A tyrosine on a strand is the lone aromatic residue in this binding site, surrounded by polar side chains, a few aliphatic ones and a lysine-rich stretch. The target is a DUF1697-containing protein from Hyphomicrobiales.

Target sequence: MTVYIALLRAVNVSGTALPMTELKSICEGLGFTDVKTYIQSGNVLFRSDEAEAKVAEKLDETLGKKFGKKPGVMVRSTQELEAIVENAPFPKAKPNFLLVLFLPEKATKDALDKMVAPDGEEAVIAGREIYVHYPIGSGKSKLKLPALKPGTSRNFNTVRKLAEMARAMEG

Starting minibinder, 66 residues: SEEEREERRNEFEDAMQHAKIAYLEEMDDVEEEARRNGSGNLRRRMREAYREYERRKRRLRRKYSQ

A model of the two together, with the target as the first chain:
């Protein structure tokens, strides 16, 4: 069985709350085991024998039926999260000002070409992730980055905690 | 506890990013409608989307200010 971490994309969810107890029940109903959630951001960890793409599809489809629109689901393994933490650039950034953008597919080489960073934001592509440092914090940022739309971001404290929780599940 | 404060901060930062994603999706919808139906109300629609985004951020700041 593989340990997976699923990150829900927060598209149009603000008008409809998803309790984490309900997310857990949905995952259990799909046959995922040892289901755990972390904070209210749509982070869920579980075990499954299925391939990553199938896990993502099942969860996205079920949530899509519930909410009338597929939210987008990003899935990673324990090893991938650990590598994301280990290889993070921007060593002097405050962790809550460093965000990891999780993408559904490998970022294209031109993913940053249309970036507009009026507040000094910086970004680094790393496979299916883009690290973004927000010098003034993400909430005040006027960053335009087209890659934000297909993905979902988490601050580095959340990413580290998810990696720790996933490792603990590996035993 | 310190752990509970950290979790609450992480929740706040993630919620702010979720609000930004919702805003970006709204802006794409506004621009697509303008392409299909003309740009006569484009600026108004963009202002409305931005104002809603600002309201969401203010609500989040109040929720997590404790």
């Amino acid at each position: 069985m593989t340990v997976y971490i699923a990150l829900l994309r927060a598209v149009n969810v603000s008008g409809t709350a998803l309790p984490m107890t309900e997310l857990k029940s949905i995952c259990e109903g799909l046959g995922f085991t040892d289901v755990k959630t972390y904070i209210q951001s749509g982070n869920v960890l579980f075990r499954s024998d299925e391939a990553e793409a199938k896990v993502a599809e099942k969860l996205d489809e079920t949530l899509g039926k519930k909410f009338g629109k597929k939210p987008g689901v990003m899935v990673r393994s324990t090893q991938e999260l650990e590598a994301i933490v280990e290889n993070a650039p921007f060593p002097k950034a405050k962790p809550n000002f460093l965000l990891v953008l999780f993408l559904p597919e490998k970022a294209t080489k031109d993913a940053l070409d249309k970036m507009v960073a009026p507040d000094g934001e910086e970004a680094v592509i790393a496979g299916r992730e883009i690290y973004v440092h927000y010098p003034i914090g993400s909430g005040k940022s006027k960053l335009k980055l087209p890659a934000l739309k297909p993905g979902t971001s988490r601050n580095f404290n959340t990413v580290r905690k998810l990696a720790e929780m996933a490792r603990a599940m590996e035993g | 506890s310190e752990e509970e404060r950290e979790e609450r901060r992480n929740e706040f930062e993630d919620a702010m990013q979720h609000a930004k994603i919702a805003y970006l999706e709204e802006m794409d919808d506004v621009e697509e409608e303008a392409r299909r139906n003309g740009s006569g109300n484009l600026r108004r629609r963009m202002r409305e989307a931005y104002r809603e985004y600002e309201r969401r951020k203010r609500r989040l700041r109040r929720k997590y200010s404790q």

The binder lays its first helix across the site, and mutations fall in that helix unless noted. Each variant is built on, and compared with, the best design so far, the incumbent. Every structure and every effect on binding here comes from computation, not experiment.

Q: Binder E7 rests against the target's Y38 and I39. What does E7→Y do to binding?

A: Predicted binding stays about the same, so the starting design remains the incumbent. The tyrosine leans on the same residues, and in this pose its ring seems to offer little over the glutamate.

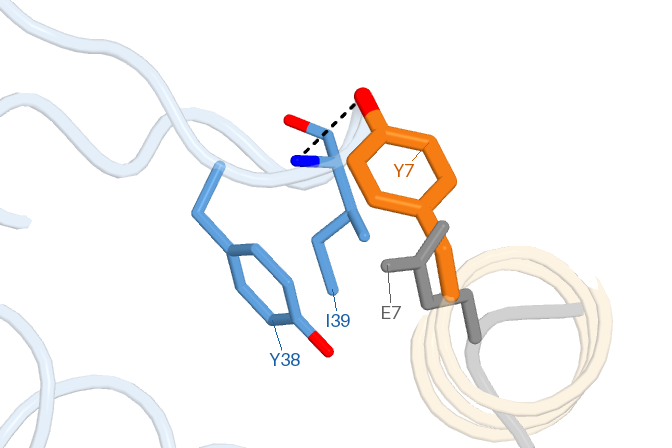
E7→Y beside target Y38 and I39, with the old side chain gray, the new one orange and target residues blue. These views use one predicted model apiece and draw its polar contacts as dashes; a bond that most other predictions lack is treated as absent in the text.

Q: Binder D14 hydrogen-bonds to target S41, T158 and the backbone of N155. Should I worry about D14→N?

A: Yes, binding is predicted to worsen, and the mutation is dropped. The model finds no reliable placement for this variant, so its contacts can't be read. One inference is that these hydroxyls and backbone prefer a charged carboxylate to a neutral amide.

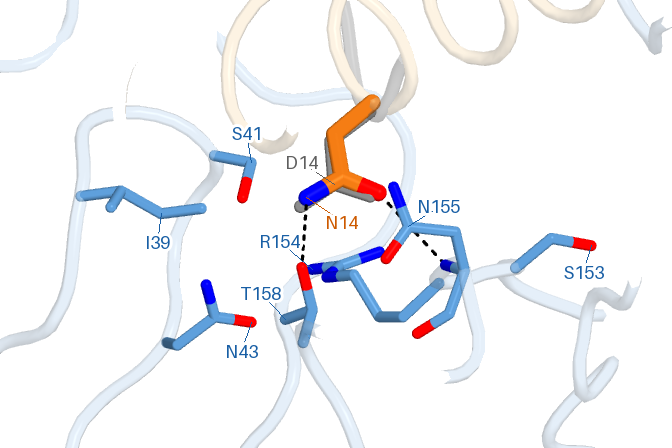
D14→N with target S41, N155 and T158.

Q: Binder I21 only grazes target R9, L148 and G151. Does I21→L reduce affinity?

A: No, computed affinity holds about level, and I21 stays. Leucine just brushes G151. Neither isomer really engages the target, which probably explains the indifference.

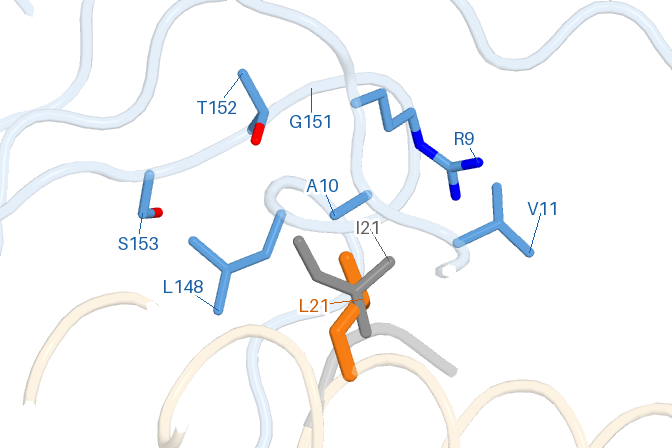
I21→L near target R9, L148 and G151.

Q: Binder Q17 lies against target L99 and hydrogen-bonds to S138. Could you tell me whether Q17→E is likely to hurt the interaction?

A: The modelled interaction is much the same, and the incumbent stands. Glutamate keeps L99 and trades the S138 bond for contact with S153, apparently an even exchange.

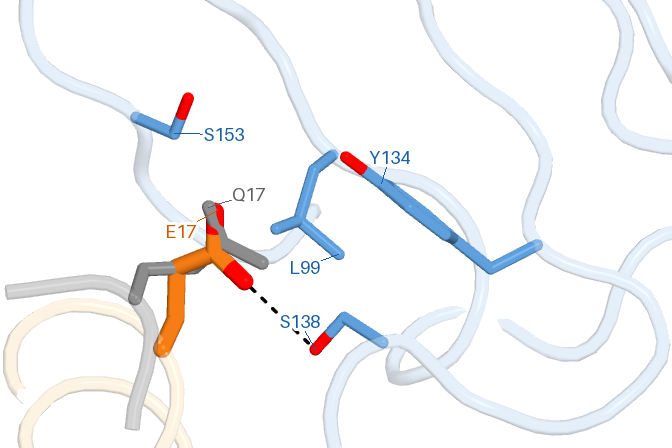
Q17→E with target L99, S138 and S153.

Q: Binder E25 forms a salt bridge with target R9 and touches K149. What affinity change is expected for E25→A?

A: None to speak of is expected, so E25 remains. Alanine makes no lasting contact, and the binder also loses Q17's bond to S138 and the packing of D14 and H18 against S41. The salt bridge seems to be worth little, perhaps because water competes for both charges.

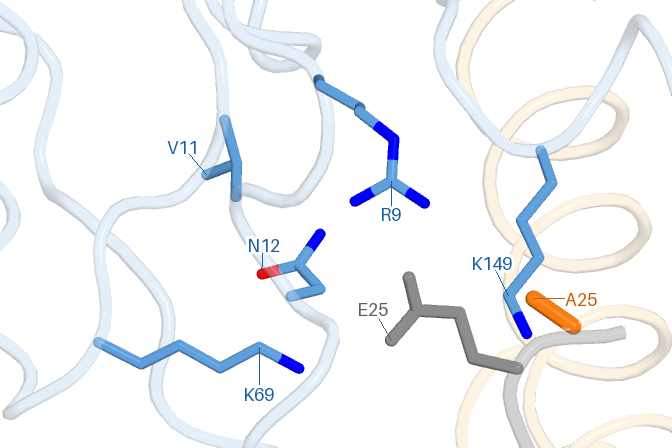
E25→A near target R9 and K149.

Q: The binder's own R9 has no lasting contact with the target. How does R9→H affect binding?

A: It leaves predicted binding essentially unchanged and isn't kept. Histidine touches and hydrogen-bonds to target N96, while binder Q17 loses its bond to S138. The gain and loss may cancel.

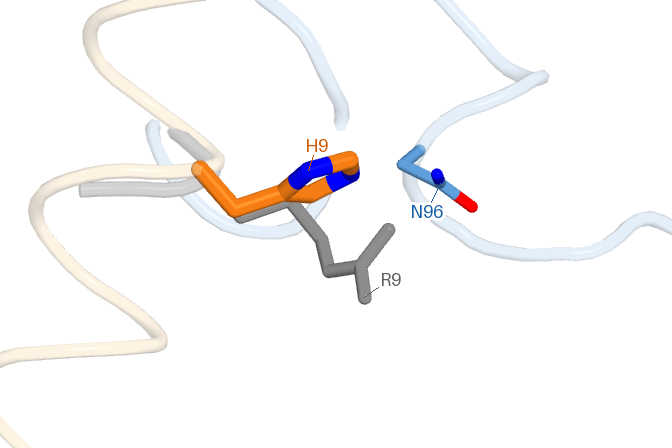
Binder mutation R9→H beside target N96.

Q: Binder H18 sits against target A10 and S41 and hydrogen-bonds to R154. Is H18→A cause for concern?

A: No, it seems to leave modelled binding alone, and the incumbent holds. Alanine touches target V13, and binder N10 picks up a backbone hydrogen bond with N155. The histidine ring looks dispensable in this pose.

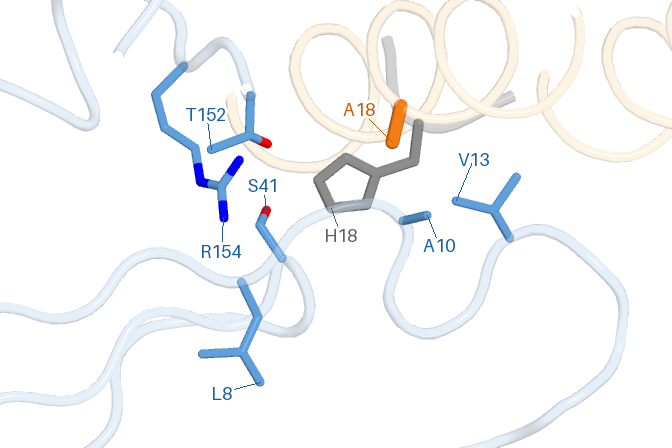
H18→A among target A10, V13, S41 and R154.

Q: Binder D14 bonds to target S41, T158 and the N155 backbone. Does D14→E lower affinity?

A: No, it raises predicted affinity by a large margin, and this variant becomes the incumbent. Glutamate keeps those bonds and adds packing against R154 and T158. The pose shifts: binder N10 now bonds to T158 and K20 to the backbone of G139, while H18 leaves S41 and swaps its R154 bond for packing.

Set beside the asparagine result, this suggests the spot wants a carboxylate, and that an extra methylene lets the helix settle better around it.

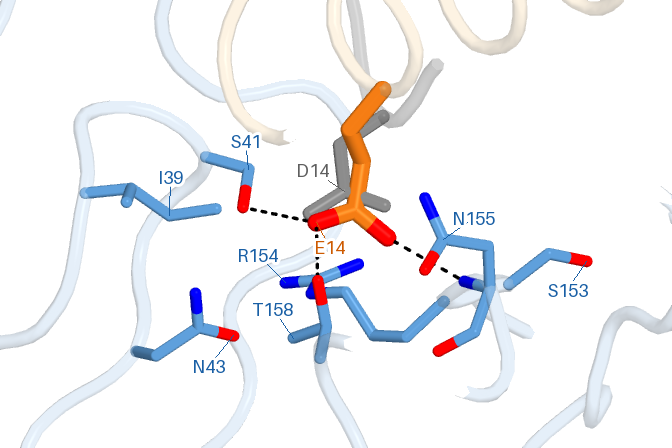
D14→E with target S41, R154, N155 and T158.

Q: Binder E7 now touches target Y38, E13 hydrogen-bonds to N96, and H18 lies against R154 and bonds to the S153 backbone. Is E7→Y + E13→I + H18→A likely to hurt?

A: Yes, the prediction is weaker binding, and the set is discarded. Y7 covers Y38 and I39, I13 meets N96 and N155 without a hydrogen bond, and A18 only skims V13. The pose moves. Binder D28 gains a salt bridge to K149, but E3 loses its bridge to K161, and the N10 bond to T158 and K20 bond to G139 disappear. Lost polar contacts are a plausible cause, though no single mutation can be blamed.

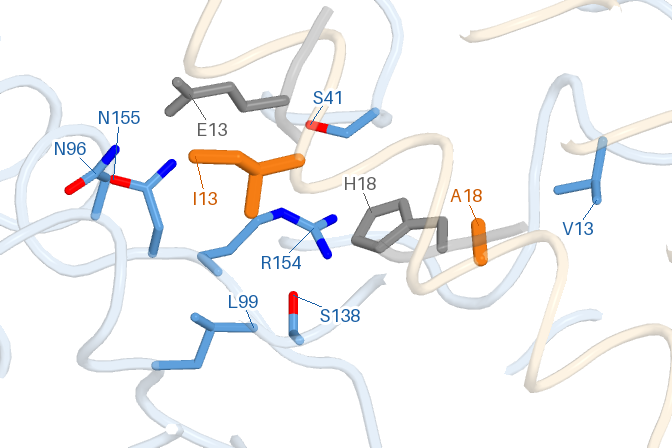
E13→I and H18→A near target V13, N96, R154 and N155.

Q: Binder N10 hydrogen-bonds to target Y38, N155 and T158. What is the expected effect of N10→Q on affinity?

A: A predicted decrease, so N10 stays. Glutamine only brushes those residues, along with I39 and N157. Binder H18 regains its R154 bond, but E3 loses the K161 salt bridge. The longer side chain probably carries the amide past its partners.

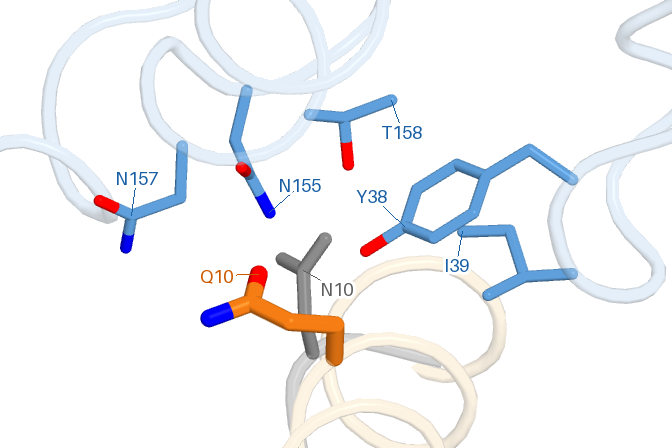
N10→Q with target Y38, N155 and T158.

Q: In the incumbent, which carries E14, binder E7 touches target Y38. What does E7→Y alone do here?

A: It enhances predicted binding and is carried forward. The tyrosine lies against Y38 and I39 and hydrogen-bonds to the I39 backbone. That bond was absent both in the starting background and in the triple variant, so the benefit likely depends on how the helix is seated. A neutral mutation can deserve another look once the pose changes.

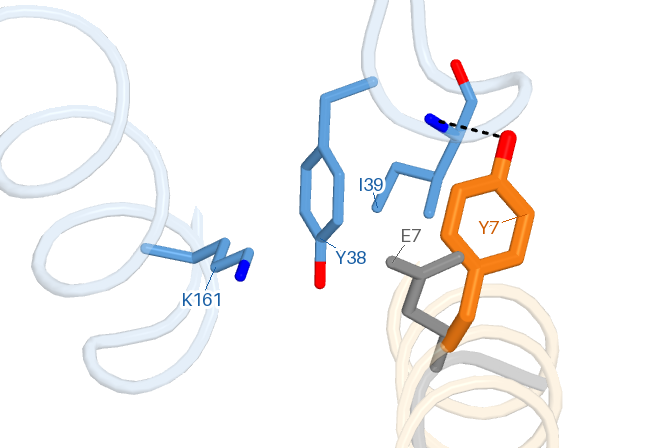
E7→Y with target Y38, I39 and K161.

Q: Binder N10 still bonds to target Y38, N155 and T158. Should I be nervous about N10→Y?

A: Yes, computed binding gets far worse, and the mutation is rejected. Tyrosine gives up those bonds and rests against N157. Binder H18 gains contacts with S41 and R154, but E14 loses its S41 packing, E31 its salt bridge to K144, and R56 its contact with V13. As with glutamine, the likely problem is too much side chain for a tight polar spot.

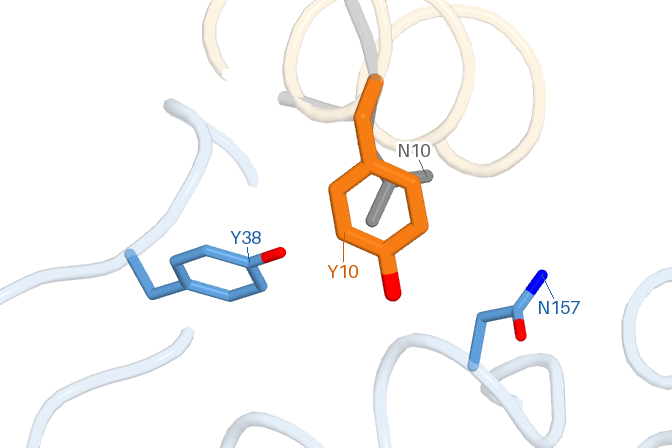
N10→Y near target Y38 and N157, with the old binder laid onto the new pose.

Q: Binder Q17 now hydrogen-bonds to target N155 and the N96 backbone. Does Q17→D weaken affinity?

A: No, predicted affinity is roughly unchanged, and Q17 is retained. Aspartate instead touches L99 and bonds to S138. Binder K63 gains a bond to Q40, while E14 loses contact with I39 and H18 its packing against R154. Position 17 seems to offer alternative partners to modestly sized polar residues.

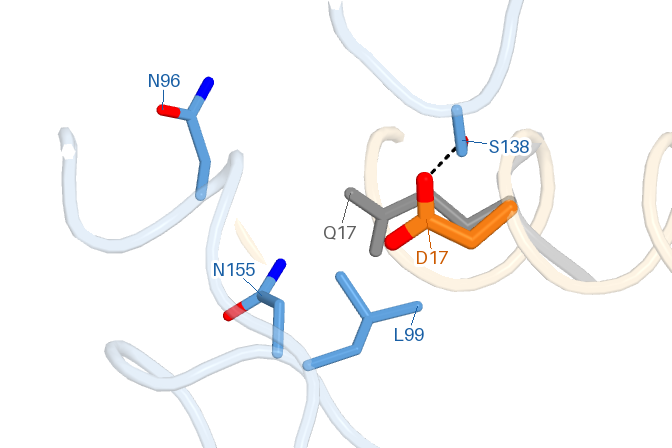
Q17→D among target N96, L99, S138 and N155.

Q: Binder L24 grazes target S141 and L143, E25 pairs with R9, and D28 skims K144. Would you expect L24→R + E25→I + D28→M to harm the interaction?

A: No, it is predicted to help, and all three join the incumbent. R24 lies along K142 and hydrogen-bonds to the backbones of K142 and L143. I25 nestles against L148 and K149, M28 covers K144, L145 and P146, and binder Q17 regains contact with L99.

The lysine-rich stretch might seem to call for acids, but it also offers backbone carbonyls and nonpolar surface, including the lysines' own carbon chains. Using these probably explains the gain, though the credit can't be divided among the mutations.

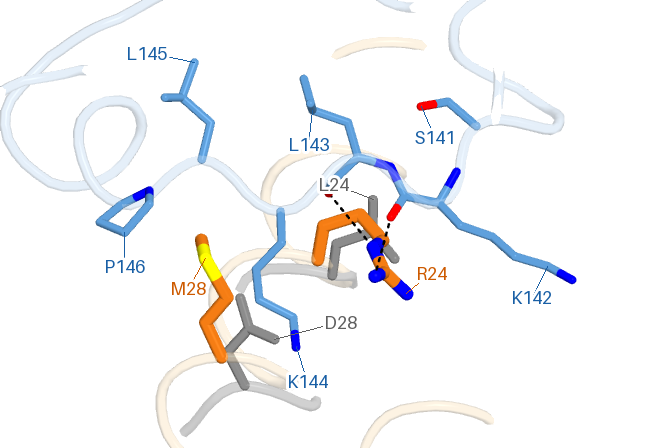
L24→R and D28→M along target K142, L143, K144, L145 and P146.

Q: Binder E3 brushes target K161, E31 forms a salt bridge with K144, and R56, on the second helix, grazes V13. What change is expected from E3→Y + E31→Y + R56→L?

A: Hardly any in predicted affinity, so the set isn't adopted. Y3 only skims Y38 and K161, Y31 finds no lasting partner, and L56 settles against V13. Binder K63 gains a bond to Q40. These peripheral changes may be individually minor or may offset each other.

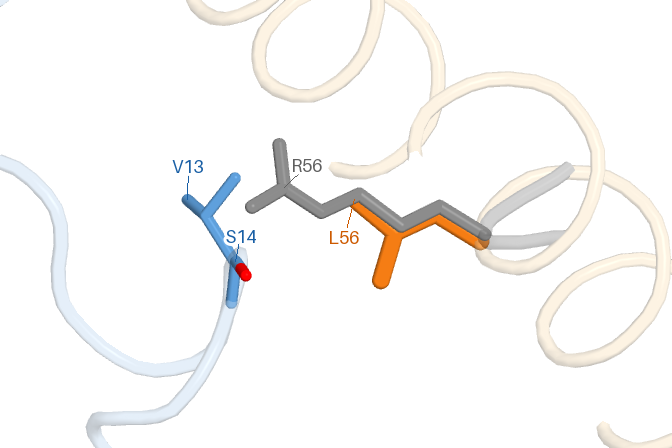
R56→L near target V13 and S14.

Q: Binder E11 lies against target I39 and Q40, Q17 touches L99 and bonds to N96 and N155, and I21 grazes L99, L148 and S153. What does E11→D + Q17→R + I21→V do to binding?

A: It impairs predicted binding, and the incumbent stays. D11 keeps the old contacts, including a bond to the Q40 backbone. R17 spreads over L99, S138, S153 and R154, bonding to S153, while V21 loses touch with the target. Binder E3 gains a salt bridge to K161 and E14 touches N155, but E13 loses its N96 packing and E14 lets go of S41. Disturbing E14 may be the cost, though which mutation does it is unresolved.

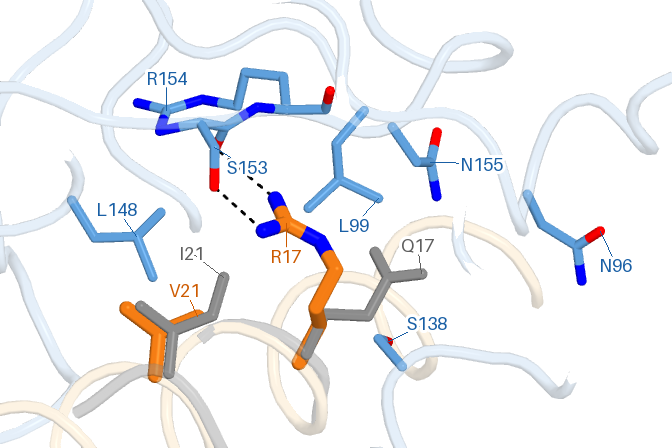
Q17→R and I21→V near target L99, S138, S153 and R154.

The best design overall carries E7→Y + D14→E + L24→R + E25→I + D28→M. It is predicted to bind far better than the start, with a confidently modelled interface.

Final sequence: SEEEREYRRNEFEEAMQHAKIAYRIEMMDVEEEARRNGSGNLRRRMREAYREYERRKRRLRRKYSQ

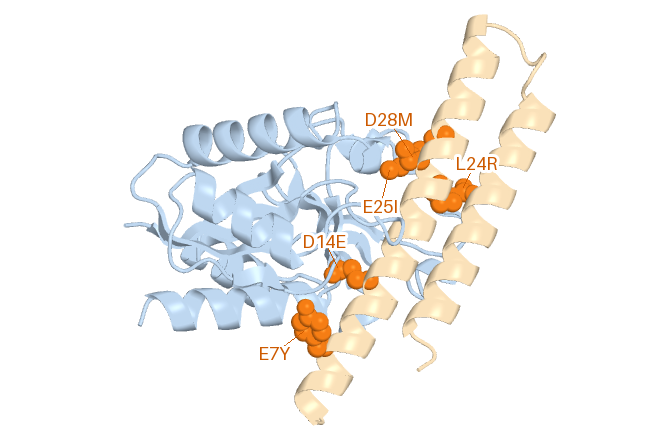
The final complex, with the target pale blue, the binder pale orange and side chains that differ from the start as orange spheres.

So what does this target want? Above all, the predictions favor glutamate at binder position 14, bonding to target S41, T158 and the N155 backbone, and a compact asparagine at 10, bonding to Y38. With that core in place, they favor tyrosine at 7 against Y38 and I39. Further along, they favor, as a group, arginine at 24 for the target's loop backbone and hydrophobic residues at 25 and 28 for the surface from K144 to K149.

Binder E11, E13, H18 and K20 supply supporting hydrogen bonds, and D29 and E31 form salt bridges with target K149 and K144. Position 17 tolerates glutamine, glutamate or aspartate in the backgrounds tried, and 21 takes isoleucine or leucine. The predictions argue against a neutral amide at 14, longer or bulkier residues at 10, and combinations that win new contacts at the expense of the central hydrogen bonds.